The surface covered by the binder was a stretch of beta strands and their neighboring loops on a DUF3168 domain-containing protein from Selenomonadaceae. The binder was a nanobody of 124 residues. Computation, not measurement, supplied every structure and every verdict on whether binding rose, fell or held steady.

Target sequence, possibly one domain of the protein: MSVLSEVYQSLKASADVTSLLAEGRKSIYHGWSKDAGSYPVLIYGIAADVPHITADNREVSHFVTIRIHIVTKNGAFTKLFHAVNAAMVNLGYMRKMCNEVNDDDLRIMICDYTISKKVEE

Starting nanobody: QVQLQESGGGLVQAGGSLRLSCAASEHLFWISTMGWFRQAPGKEREFVAAIKVFRGKTYYADSVKGRFTISRDNAKRTQYLQMSSLKPEDTAVYYCAADSWFGKYLIRFQVDYWGQGTQVTVSS

Here is the predicted structure of the unmutated complex.
Amino acid sequence: MSVLSEVYQSLKASADVTSLLAEGRKSIYHGWSKDAGSYPVLIYGIAADVPHITADNREVSHFVTIRIHIVTKNGAFTKLFHAVNAAMVNLGYMRKMCNEVNDDDLRIMICDYTISKKVEE
Amino acid sequence: QVQLQESGGGLVQAGGSLRLSCAASEHLFWISTMGWFRQAPGKEREFVAAIKVFRGKTYYADSVKGRFTISRDNAKRTQYLQMSSLKPEDTAVYYCAADSWFGKYLIRFQVDYWGQGTQVTVSS
């Protein structure tokens, strides 16, 4: 199961997450989405994939960073942030940052979660 | 490394129509806005149209309002520029553009990625 699929399944499976979203699991988007008609929504995707451990000029493991946008109109992030954070921690991710930004009338919290993965061939 | 792939340019008679397309690579992280700029010979590159990827809000230069329509198909990671009622002064190289920062610069469209350009020629 891919990293993106694991993240989606964890977020979708969390009742604490889906009960707070405007249209439940349908409000969880991978990067590019159809128009959101109602809020809050989540947007997730890969932000970075960088070497962690190398040996003999070979990459053995790598850090994968997942970025999650919590998108609201009113800036009420607290419950949804805690639910998302719990789902990501349950997958073994560590939160590296969380920032708030605005885009027109949207209030967005951007959180990065990092995990070390073995290189697969 | 092709990050934005344009298509649809060509030669058309005045009053005619063309549809430009631009597809974004899956490797582009967090495209918030896509759009088009154009450059006629001997002139500076100028803004034409833009669309917010997530919400679909559109923006147009005054010179193209009512004649050009920008849209997107997020499932295909593609935006489209429908050009109608074309005039000889619309003749230019049209560049696909993308801004990858969500909400970063509220006062300007800061282009992070450019396409290679596609020629549009409108004959009289």

Numbering ran sequentially along each chain, not by an antibody scheme. The starting design could not be placed reliably on the target.

Carrying F29→Q in CDR1 and R55→G in CDR2, the first candidate was predicted to attach less firmly than the starting design. A hydrophobic ring had become a polar amide, and a positive side chain had gone. Neither design had a dependable pose, so contacts could not explain the decline.

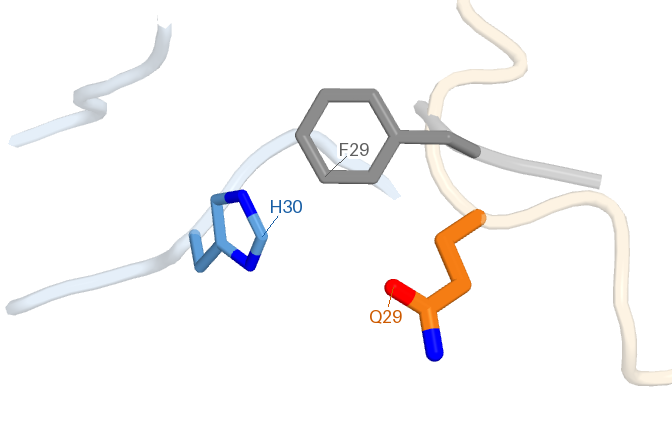
F29→Q near target H30, with the old binder laid onto the new pose, the old side chain gray, the new one orange and target residues blue. Here and below, any dashes link polar atoms that lie close in one sampled model; the text counts only contacts that most of the models share.

With F29→D and the CDR3 mutation G103→A, the binder likely ranked below the starting design. The pair added a negative charge to one loop and a methyl group to another, and the placement remained uncertain.

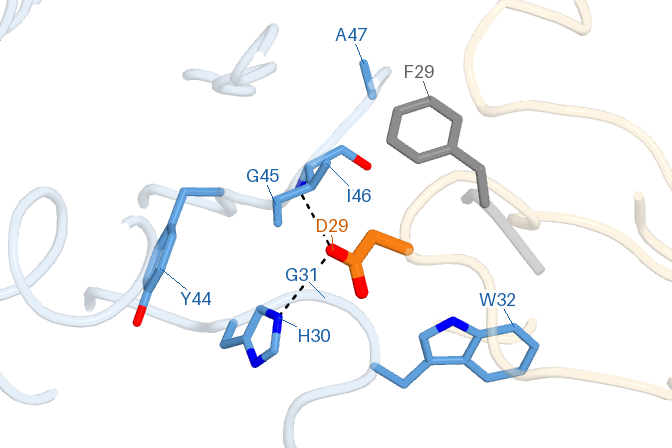
F29→D with target H30 to W32 and Y44 to A47.

Modeled next were F29→W and R55→Q, which appeared to impair binding. Position 29 stayed aromatic but grew, while position 55 lost its charge. Again there was no trustworthy interface to interpret.

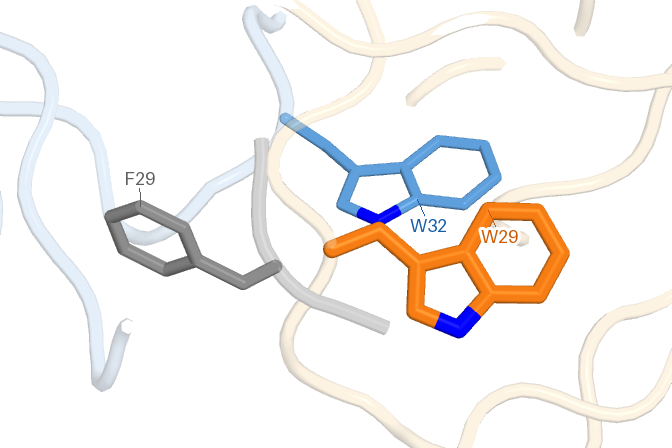
F29→W near target W32, with the old binder laid onto the new pose.

Carrying G103→K and L106→N, both in CDR3, the binder was expected to hold the target less firmly. Making this loop more polar produced no settled pose, and the starting design remained the best design so far.

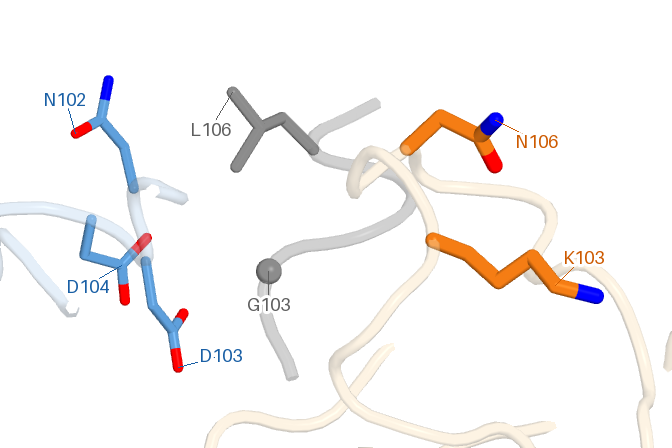
G103→K and L106→N with target N102, D103 and D104.

With S32→Y in CDR1 and F54→L in CDR2, the candidate was predicted to rank far above the starting design. A credible pose now emerged. Binder Y32 lay against target W32 and H69 and hydrogen-bonded to R67 and H69, while binder L54 rested on target W32 and L106. Tyrosine offers a broad ring and a hydroxyl at a reach that serine lacks, which plausibly suited this partly aromatic, partly polar patch. Leucine supplied a compact nonpolar contact nearby. The credit could not be divided, and both mutations were carried forward.

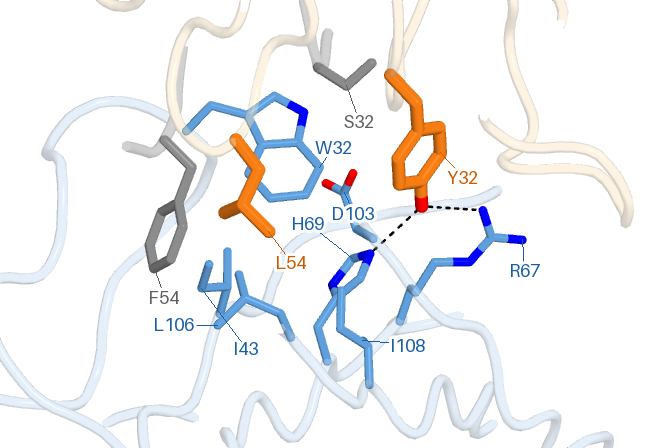
S32→Y and F54→L among target W32, I43, R67, H69, L106 and I108.

The next model combined F29→D with V53→M in CDR2, and binding appeared to suffer relative to the best design so far. Binder F29 had covered target I46, A47 and A48, whereas aspartate only grazed A47. A short, charged group was probably a poor partner for this nonpolar stretch of strand. Binder M53 touched target W32 as valine had, but binder W30 lost its hydrogen bond to the backbone of target I46. New contacts from binder L28 to target I46 and from binder R72 to target D35 evidently did not compensate.

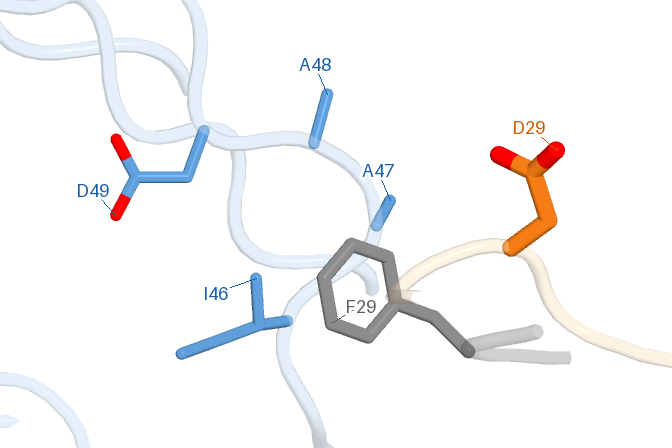
F29→D beside target I46, A47, A48 and D49.

Carrying F29→G and the reversion L54→F, the binder was predicted to attach less firmly than the best design so far. Glycine kept only a faint touch on target A47, and the hydrogen bond from binder W30 to target I46 disappeared again. The restored F54 stayed on target W32 but traded L106 for I43, H69 and I108. Since a pose survived, leucine at 54 did not seem essential for docking, though the loss at 29 obscured which residue served better.

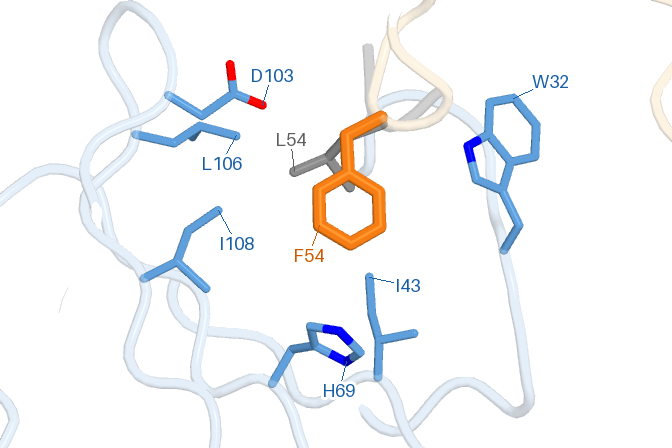
L54→F among target W32, I43, H69, L106 and I108.

With W30→F in CDR1 and F109→D in CDR3, the binder likely ranked above the best design so far. Binder W30 had spread over target G31, W32, I43, Y44, G45, A47, R67 and H69 and hydrogen-bonded to the I46 backbone. Phenylalanine gave up that bond, along with G31, I43 and Y44, and now packed against I46. Binder position 109 had no lasting contact with the target before or after. The smaller ring may have seated more comfortably, but the contacts did not clearly explain the gain, and neither mutation was tested alone. Both were kept, making this the new best design so far.

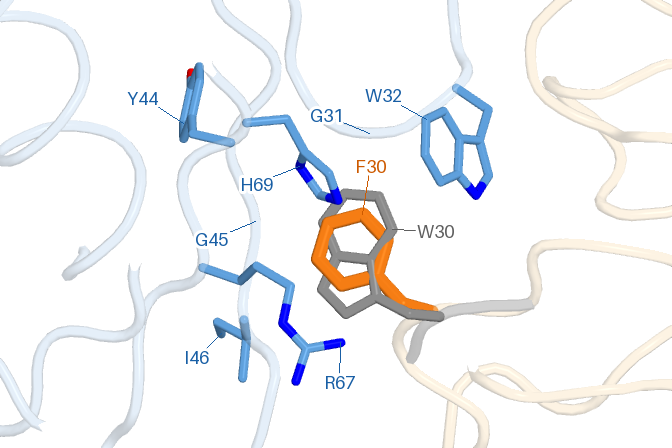
W30→F with target G31, W32, Y44, G45, I46, R67 and H69.

Modeled on that background, F29→D and the CDR3 mutation K104→L appeared to impair binding severely. In place of the phenylalanine's packing on target I46, A47 and A48, aspartate merely brushed target W32, I46 and A47. Binder position 104 made no persistent contact as lysine or leucine, yet binder W101 came away from target R67, M97 and I110. A shift in CDR3 may therefore have compounded the loss in CDR1.

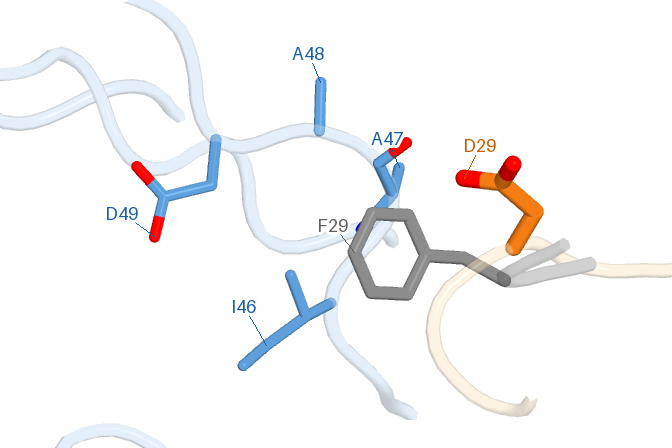
F29→D beside target I46 to D49.

Carrying F30→K and Y32→A in CDR1, the candidate was expected to attach far less firmly than the best design so far. Binder F30 had lain across target W32, G45, I46, A47, R67 and H69, and binder Y32 had provided the hydrogen bonds to R67 and H69. With both rings gone, no reliable pose remained. Alanine could not make those bonds, and lysine would have brought a positive charge near target R67, so either might have contributed.

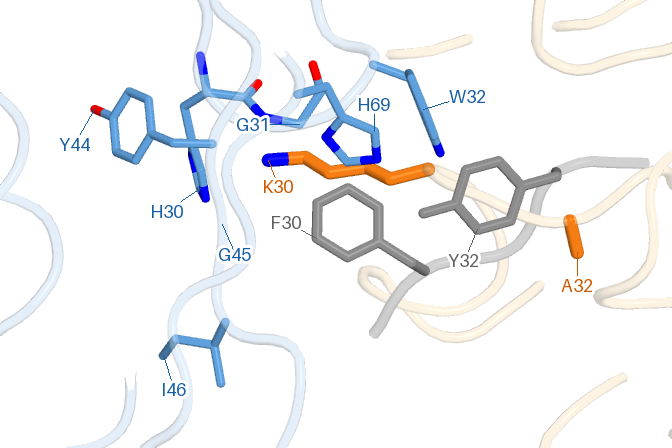
F30→K and Y32→A with target W32, Y44 to I46 and H69, with the variant laid onto the earlier design's pose.

With I31→L in CDR1 and K57→Y in CDR2, the binder likely ranked far below the best design so far. The salt bridge from binder K57 to target D104 gave way to simple packing by tyrosine, which cannot balance the acid's charge. Binder L31 packed against target W32, but the backbone hydrogen bond that I31 had made there was gone. The disturbance spread: binder F30 left target W32 and I46 and picked up Y44, and binder Y32 lost its bond to target R67. A new hydrogen bond from binder N74 to the backbone of target S33 seemed small recompense.

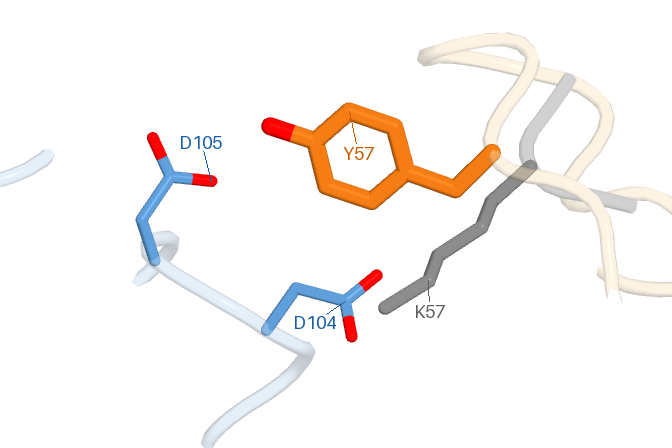
K57→Y beside target D104 and D105.

The next candidate paired I31→R with W101→V in CDR3, and its modeled binding was greatly impaired. Binder I31 had hydrogen-bonded through its backbone to target W32, and binder W101 had covered target R67, M97 and I110. The variant could not be placed with confidence. Valine was probably too small to span the tryptophan's patch, and a long, charged arginine may also have unsettled CDR1.

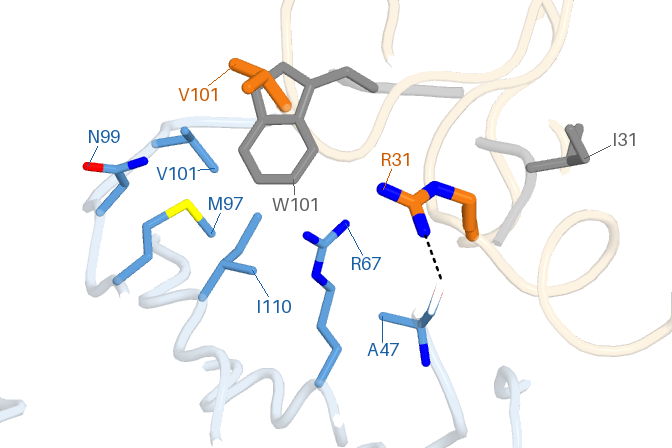
I31→R and W101→V with target A47, R67, M97, N99, V101 and I110.

Carrying F30→Y and Y32→H, the binder was predicted to attach far less firmly than the best design so far. Both positions stayed aromatic, yet the pose that had held them around target W32, R67 and H69 became unreliable. The added hydroxyl at 30 may have been hard to accommodate against the strand, and histidine may have been too short to reproduce the tyrosine's hydrogen bonds. Aromatic character alone did not appear sufficient.

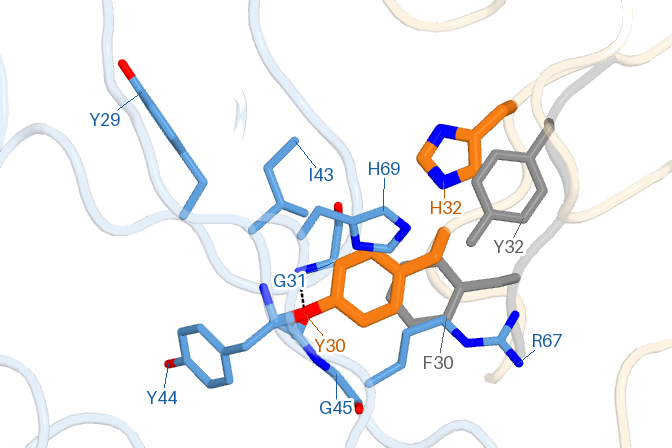
F30→Y and Y32→H with target G31, I43 to G45, R67 and H69, among others.

With Y59→R in CDR2 and F102→Y in CDR3, the binder likely ranked below the best design so far. Binder Y59 had only skimmed target D104, and arginine formed no stable contact despite its complementary charge. Binder F102 had nestled among target H69, V101, D103, I108 and I110. Tyrosine kept V101 and D103 and hydrogen-bonded to the latter, but left H69 and both isoleucines. The new bond seemed not to repay the lost packing, even though binder R55 also moved away from the like-charged target K73.

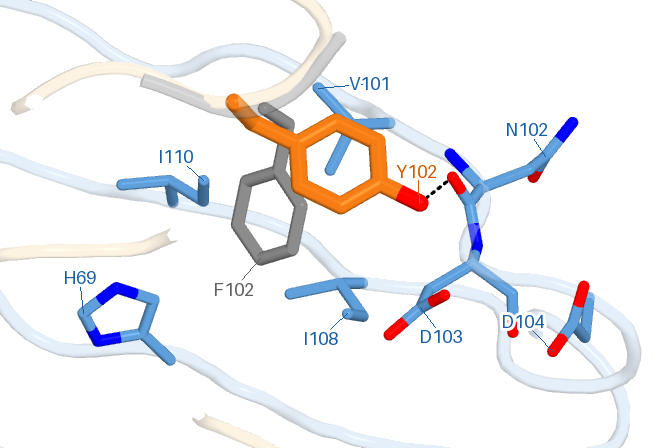
F102→Y among target H69, V101, D103, D104, I108 and I110.

Modeled together, F29→Y and Y32→L appeared to weaken binding greatly relative to the best design so far. Binder Y29 sat away from target I46, A47 and A48, lying against target H30 and G31 and hydrogen-bonding to H30. Binder L32, whose side chain could not hydrogen-bond to target R67 or H69, made no lasting contact. Binder F30 moved from target W32, I46 and A47 to G31 and I43, and binder A24 met target W32. CDR1 seemed to have slid into a less favorable position.

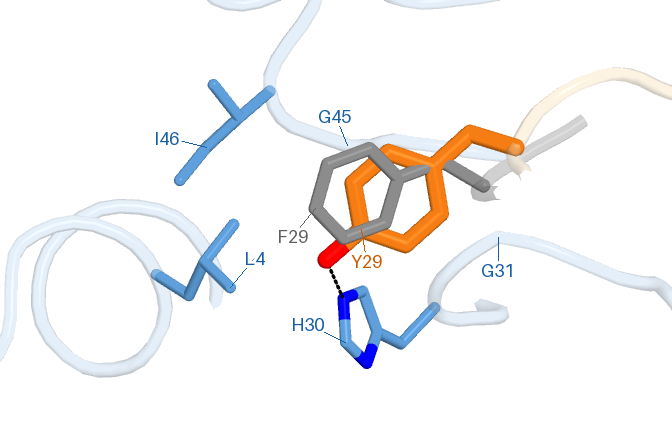
F29→Y with target L4, H30, G31, G45 and I46, with the old binder laid onto the new pose.

The overall best design carried W30→F, S32→Y, F54→L and F109→D. It was predicted to bind far better than the starting design, with moderate confidence in its interface.

Final nanobody: QVQLQESGGGLVQAGGSLRLSCAASEHLFFIYTMGWFRQAPGKEREFVAAIKVLRGKTYYADSVKGRFTISRDNAKRTQYLQMSSLKPEDTAVYYCAADSWFGKYLIRDQVDYWGQGTQVTVSS

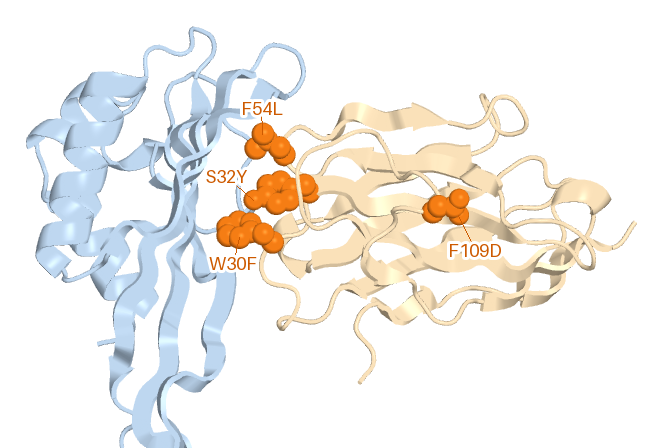
The final complex, with the target pale blue, the binder pale orange and the side chains that differ from the start shown as orange spheres.

On this target, the predictions favored aromatic packing across the strands, led by CDR1. Binder F29 covered target I46 to A48, binder F30 lay between target W32 and the strands, and binder I31 made a backbone hydrogen bond to target W32. Tyrosine at binder position 32 combined packing with hydrogen bonds to target R67 and H69. CDR3 extended the aromatic surface, with W101 on target R67, M97 and I110 and F102 on the patch around target V101, I108 and I110.

In CDR2, the favored design placed the aliphatic V53 and L54 against target W32, with L54 also reaching target L106. Positive side chains faced the target's acidic residues: binder K52 paired with D103 and D104, R55 with D105, and K57 with D104. From the framework, binder R72 paired with target D35, and binder N74 packed on target W32 and hydrogen-bonded to its backbone.

The predictions disfavored candidates that replaced F29 or Y32, put lysine or tyrosine at 30, altered I31, shrank W101, added a hydroxyl to F102 or removed the charge at 57. Because mutations always came in pairs, these cautions were inferences about each position. Taken together, they favored well-fitted rings on the strands and positive charges at the acidic loop over new polar contacts gained at the expense of packing.